# Fitting a helical minibinder to NapD

The surface this binder covers on NapD, a chaperone from Bacillaceae, is a stretch of beta sheet bordered by helices. It offers hydrophobic and aromatic side chains, backbone groups available for hydrogen bonding, and a scattering of glutamates. The binder is a 79-residue miniprotein with three helices.

Target sequence: MMISGILILTKEGMAFEVAKKIENIQGVEVHHIVEGSKIVITLEEKSIDQSYQTGKQLEKVPGVLGVNVVYYNFEEAEEALAEAN

Starting binder: SRREELKEEVFEGQQRYLEMIENGASADELVEYAAGNLVSAIEEAIEDPELRKRAMAIASGILEANKRGAEKIVEAAQQ

Backbone model:
Amino acid sequence: MMISGILILTKEGMAFEVAKKIENIQGVEVHHIVEGSKIVITLEEKSIDQSYQTGKQLEKVPGVLGVNVVYYNFEEAEEALAEAN
Amino acid sequence: SRREELKEEVFEGQQRYLEMIENGASADELVEYAAGNLVSAIEEAIEDPELRKRAMAIASGILEANKRGAEKIVEAAQQ
């Protein structure tokens, strides 16, 4: 299992709307919003590949301008690679 | 718990990223910071060279998306 720290940039003033849309995505936790345009989230996924796929999903959410993966941490690194095999 | 420790490290890393943005970091600096975090996490967690190499290959795709996002962040900060 891996935990990703992600910063989502939205159109100005849209962060709360976008946060409501993305908080329902599996593994996403919304933590706080900065300046009405940046959303701090964590994403828990089973694998690095699945985390990458969810990041692409986040880019497609209306109002999202950018999805920046800032930090990773692993609880069980071999499990995080299982889907890549 | 170990899970909570991992999350706290992630939050601290995100705070540093936000500070870099506020201090006017370039898109290249933001990407380099995130890349360093990703590489360090993989190297610390995965000792097997073949598994590590595969993790790095997947990570490179993630960093390509980060480059586009970092450019947007810097562009927005200039407005």

A script chooses the substitutions and applies them to the working design, meaning the best sequence so far. Every structure and every effect on binding here is a computed estimate, presumably a reasonable one, and none has been measured.

## The target's strands and the patch around its Phe74

The first design is I21V/I42W, and its predicted binding is weaker than that of the starting sequence. Binder Ile42 rests against target Phe74, and tryptophan extends that contact to target Ile48 and Leu81. Binder Ile21 only grazes the target, while valine has no steady contact. Elsewhere, binder Asn37 loses its hydrogen bond to the backbone of target Val70. The bulky ring may disturb the fit, though either substitution could be responsible.

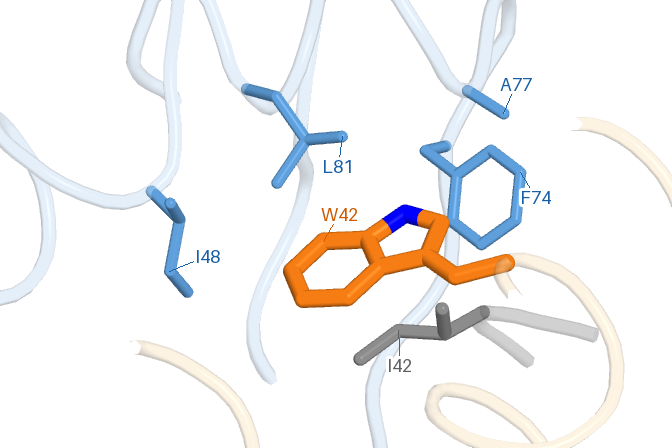
I42W beside target Ile48, Phe74 and Leu81, with the old side chain in gray, the new one in orange and target residues in blue. These views use one predicted model apiece and draw its polar contacts as dashes; the discussion ignores those that don't recur across predictions.

With N37T/N66H in place, predicted binding falls sharply. Both new binder residues keep their hydrogen bonds to the target's backbone, Thr37 to Val70 and His66 to Val69. Histidine also stays against target Asn68, but no longer nestles against Val69 as asparagine does, and the salt bridge from binder Arg68 to target Glu59 disappears. These modest shifts only partly explain so large a drop.

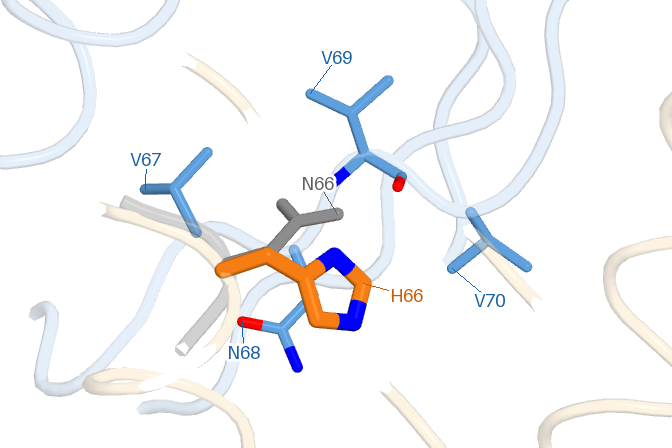
N66H next to target Val67, Asn68, Val69 and Val70.

For R3E/I42M, the affinity prediction points down. Binder Arg3 forms a salt bridge with target Glu44, whereas glutamate puts a negative charge near both Glu44 and Glu75 of the target. Methionine at binder position 42 keeps the contact with target Phe74. Charge repulsion is the likelier explanation, although the two substitutions are not tested separately.

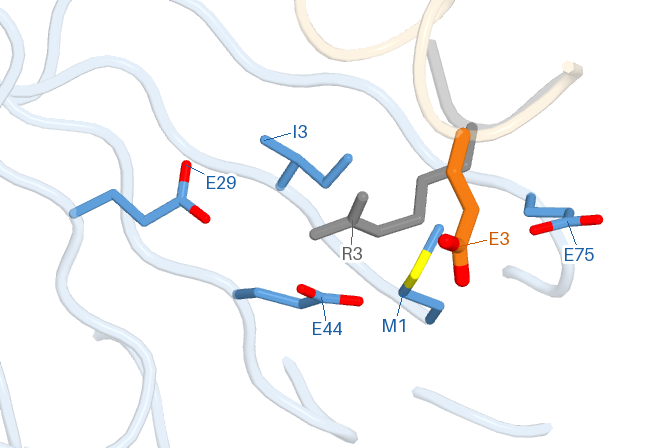
R3E among target Met1, Glu44 and Glu75.

The Y17V/I21Y design may well bind far less tightly than the working design, according to the prediction. Binder Tyr17 lies across target Leu7, Asn68 and Val70 and hydrogen-bonds to Asn68. Valine reaches only Val70. The new tyrosine at binder position 21 meets target Lys38, but a ring one helical turn away apparently cannot replace one that covers the sheet.

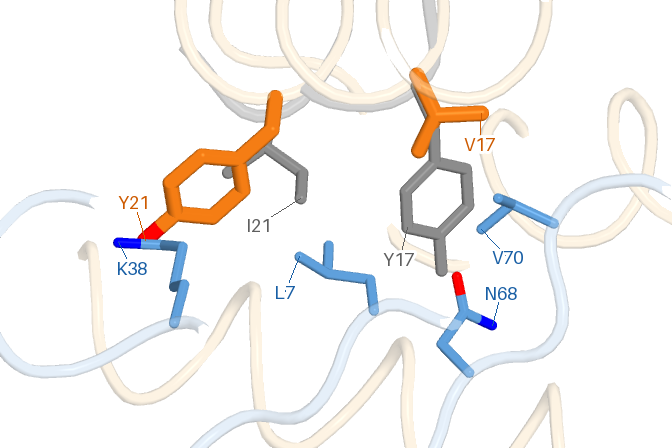
Y17V and I21Y with target Leu7, Lys38, Asn68 and Val70.

## Around the rim of the interface

Next comes I73L/A76L, whose predicted binding is on par with that of the working design. Leucine at binder position 73 keeps isoleucine's contact with target Leu9 and adds target Lys38. Binder Leu76 also reaches Leu9, where alanine has no lasting contact. The added hydrophobic coverage brings no evident benefit, and the pair is not kept.

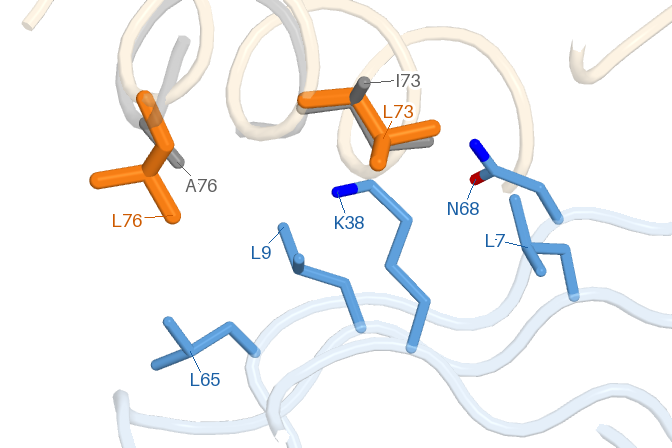
I73L and A76L near target Leu9, Lys38 and Leu65.

With L6K/E47T, modelled binding stays level. Binder Leu6 touches target Asn73 and Glu75. Lysine keeps those contacts and adds hydrogen bonds to Asn73 and the backbone of target Phe74, while binder position 47 stays unengaged. Hydrogen bonds near solvent compete with water, which may be why these bring no net gain.

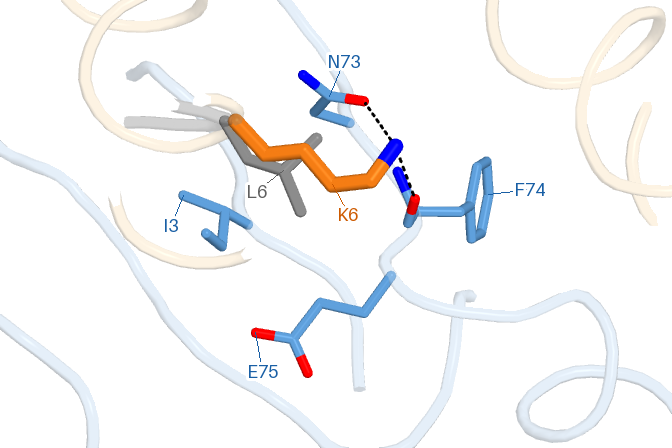
L6K alongside target Asn73, Phe74 and Glu75.

E9I/L38V registers a drop in predicted affinity. Binder Glu9 hydrogen-bonds to target Asn73, and isoleucine trades that bond for contact with target Tyr71. At binder position 38, the shorter valine still touches target Tyr72, as leucine does. The lost hydrogen bond, the reduced bulk or both could account for the result.

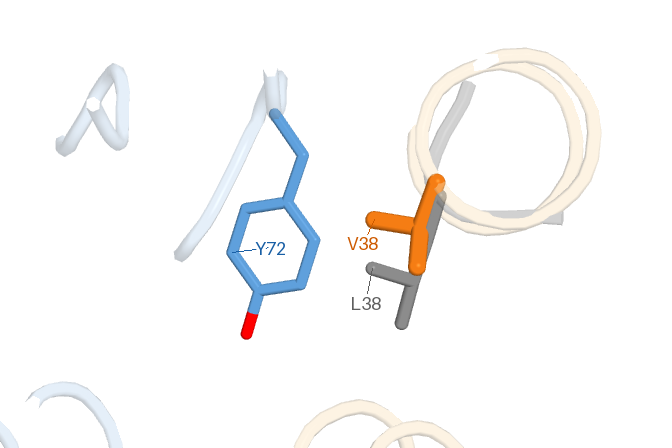
L38V beside target Tyr72.

L6F/L51R is expected to bind about as tightly as the working design. Phenylalanine at binder position 6 retains target Asn73 and Glu75 and adds Phe74. At binder position 51, arginine gives up leucine's firm contact with target Leu81 and only brushes the target's C-terminal region. A gain and a loss may cancel, or neither position may matter much.

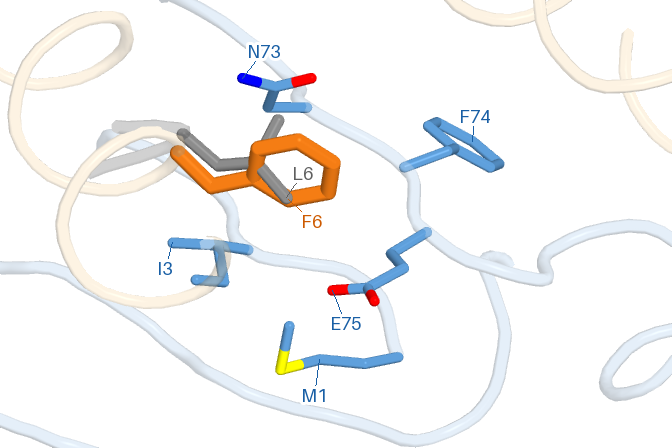
L6F with target Asn73, Phe74 and Glu75.

## The sheet beneath helix 1 and the neighbouring patches

For Q14E/L38I, computed binding is comparable to that of the working design. Binder Gln14 hydrogen-bonds to the backbones of target Ile6 and Ile41. Glutamate keeps only the Ile6 bond, consistent with a carboxylate that can accept hydrogen bonds but cannot donate them. At binder position 38, isoleucine holds on to target Tyr72 and adds Val69, which might compensate.

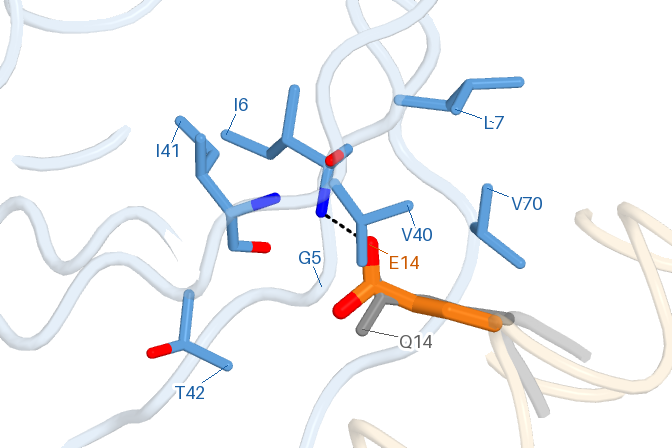
Q14E among target Gly5, Ile6, Val40 and Ile41.

With E22D/I46M in place, predicted binding holds steady. Aspartate at binder position 22 is still negative and still close to target Glu35, so the charge mismatch remains. In the binder's loop, Met46 keeps isoleucine's contacts with target Ala77 and Leu81 and also reaches Phe74. Both substitutions largely preserve the existing chemistry.

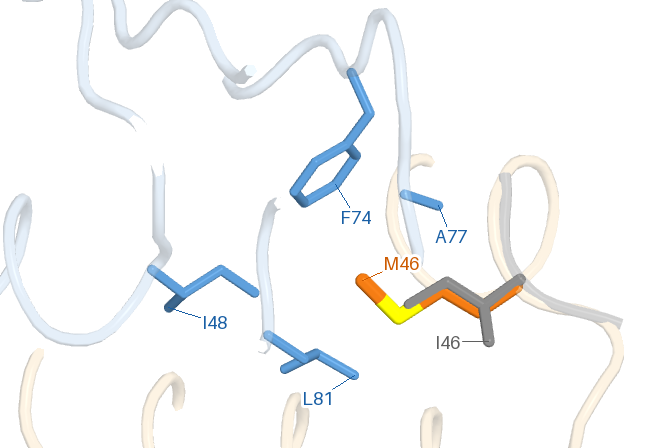
I46M near target Phe74, Ala77 and Leu81.

The affinity forecast for K7T/V10K is down, so the starting sequence remains the working design. Binder Lys7 touches target Ile3 and forms a salt bridge with target Glu29, and threonine loses both interactions. Lysine at binder position 10 keeps valine's contact with target Tyr71 and adds Asn73, but binder Glu9 loses its hydrogen bond to that asparagine. The relocated positive charge finds no acidic partner, which plausibly contributes.

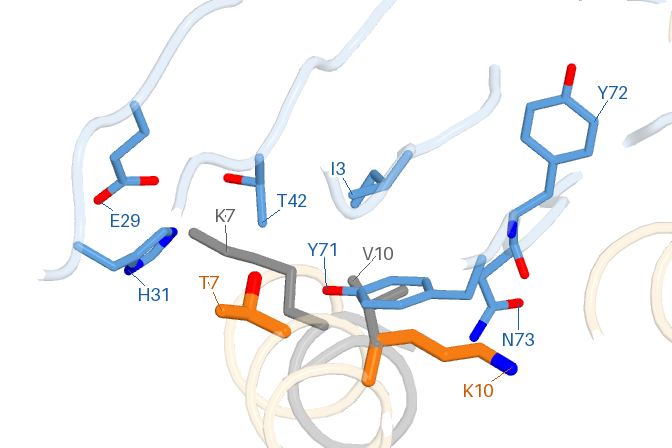
K7T and V10K with target Ile3, Glu29, Tyr71 and Asn73.

F11L/I62T is predicted to bind more tightly than the working design and takes its place. Leucine at binder position 11 meets the same target residues as phenylalanine, His31 and Thr42. Threonine at binder position 62 keeps target Val69 but lets go of Tyr52. Elsewhere, the backbone of binder Leu6 gains a hydrogen bond to target Asn73, and binder Gln14 and Leu38 reach target Val40 and Val69, respectively. Smaller side chains may let the helices settle, but those same gains appear with L6K/E47T, so the contacts do not fully explain the improvement.

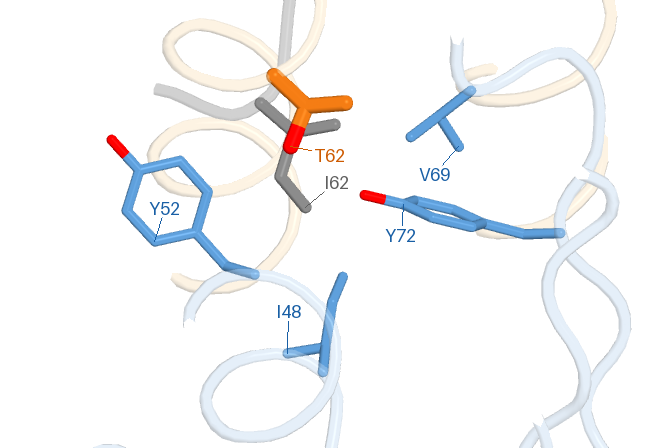
I62T among target Ile48, Tyr52, Val69 and Tyr72.

## The target's Asn68 strand and its surroundings

On this new background comes Q14I/N66F, and its predicted binding is far weaker. Isoleucine at binder position 14 still touches target Gly5 and Val40 but cannot make glutamine's hydrogen bonds to the backbones of target Ile6 and Ile41. Phenylalanine at binder position 66 leaves target Asn68 and Val69 for Tyr72, losing the bond to Val69's backbone. Both substitutions thus remove polar links to the sheet.

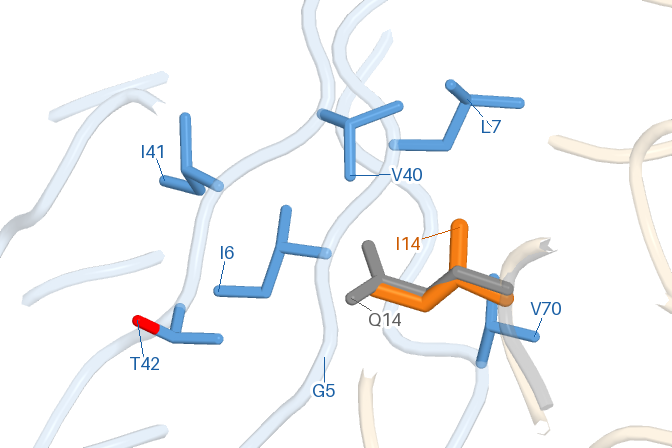
Q14I with target Gly5, Ile6, Val40 and Ile41.

With A59F/N66F, modelled binding falls steeply. Binder Ala59 only skims target Tyr72, and phenylalanine there finds no stable partner. Binder Phe66 again abandons target Asn68 and Val69, and binder Leu38 and Ile42 again lose contacts along that strand. Because Gln14 is intact this time, the shared N66F is the leading suspect, though it is never tried alone.

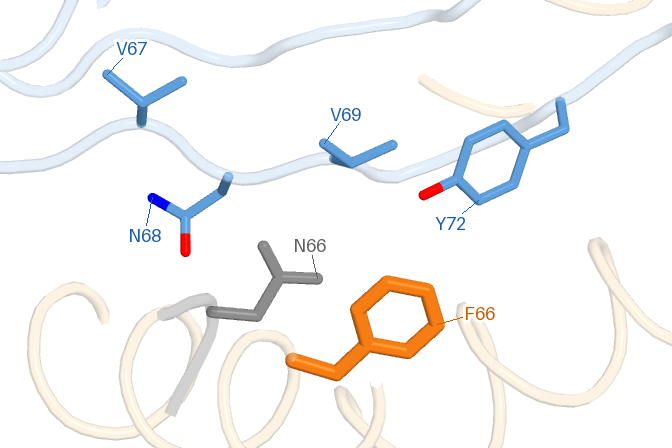
N66F beside target Asn68, Val69 and Tyr72.

Y17S/A34L comes back with lower predicted affinity. Binder Tyr17 covers target Leu7, Asn68 and Val70, whereas serine hardly reaches the sheet. Leucine at binder position 34 turns alanine's glancing touch into contact with target Asn68 and Val70. It may refill some of the vacated space, but apparently not enough to replace the ring.

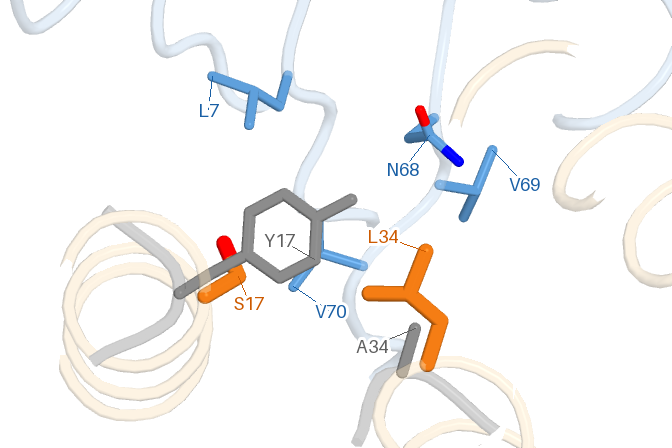
Y17S and A34L near target Leu7, Asn68 and Val70.

A41G/A65L may well bind more tightly than the working design, by prediction, and is carried forward. Binder Ala65 makes only faint contact, while leucine reaches Gly55, Lys56 and Glu59 on a target helix and Val67 on the target's strand. Glycine at binder position 41 loosens alanine's contact with target Tyr72 and Phe74. Filling the space between helix and strand is the more obvious source of the gain, but a contribution from glycine cannot be excluded.

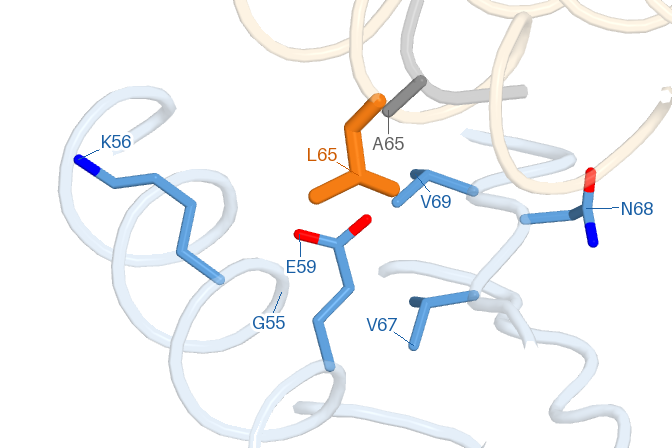
A65L among target Gly55, Lys56, Glu59 and Val67.

## What NapD asks of a binder

The best design overall is F11L/A41G/I62T/A65L. It is predicted to bind far better than the start, and its interface is modelled with confidence.

Final binder: SRREELKEEVLEGQQRYLEMIENGASADELVEYAAGNLVSGIEEAIEDPELRKRAMAIASGTLELNKRGAEKIVEAAQQ

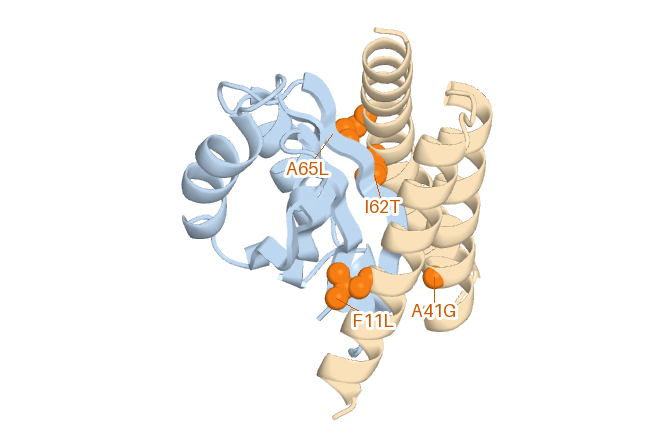
The final complex, with the target in pale blue, the binder in pale orange and the side chains that differ from the start as orange spheres.

The predictions favor a binder that hydrogen-bonds to the target's strand backbones while covering the side chains beside them. Binder Asn66 and Tyr17 have the strongest support, since every design replacing either fares worse, although always alongside a second substitution. Position 66 appears to need a compact amide that can bond to target Val69, and position 17 an aromatic ring spanning target Leu7 and Val70. Binder Gln14 and Asn37 supply further bonds to the backbone, with glutamate tolerated at 14 in the company of L38I.

Around that core, the predictions favor positive binder residues at 3 and 7, facing target Glu44 and Glu29, and a hydrogen-bonding residue at 9. They also favor leucine or isoleucine at binder position 38, isoleucine at 42, Leu11 paired with Thr62, and Leu65 paired with Gly41. Binder positions 6, 46, 73 and 76 look permissive, with little reward for extra contact. The changes to avoid, on this computed evidence, are a ring at binder position 66, a small side chain at 17, and a negative charge at 3 among the target's glutamates.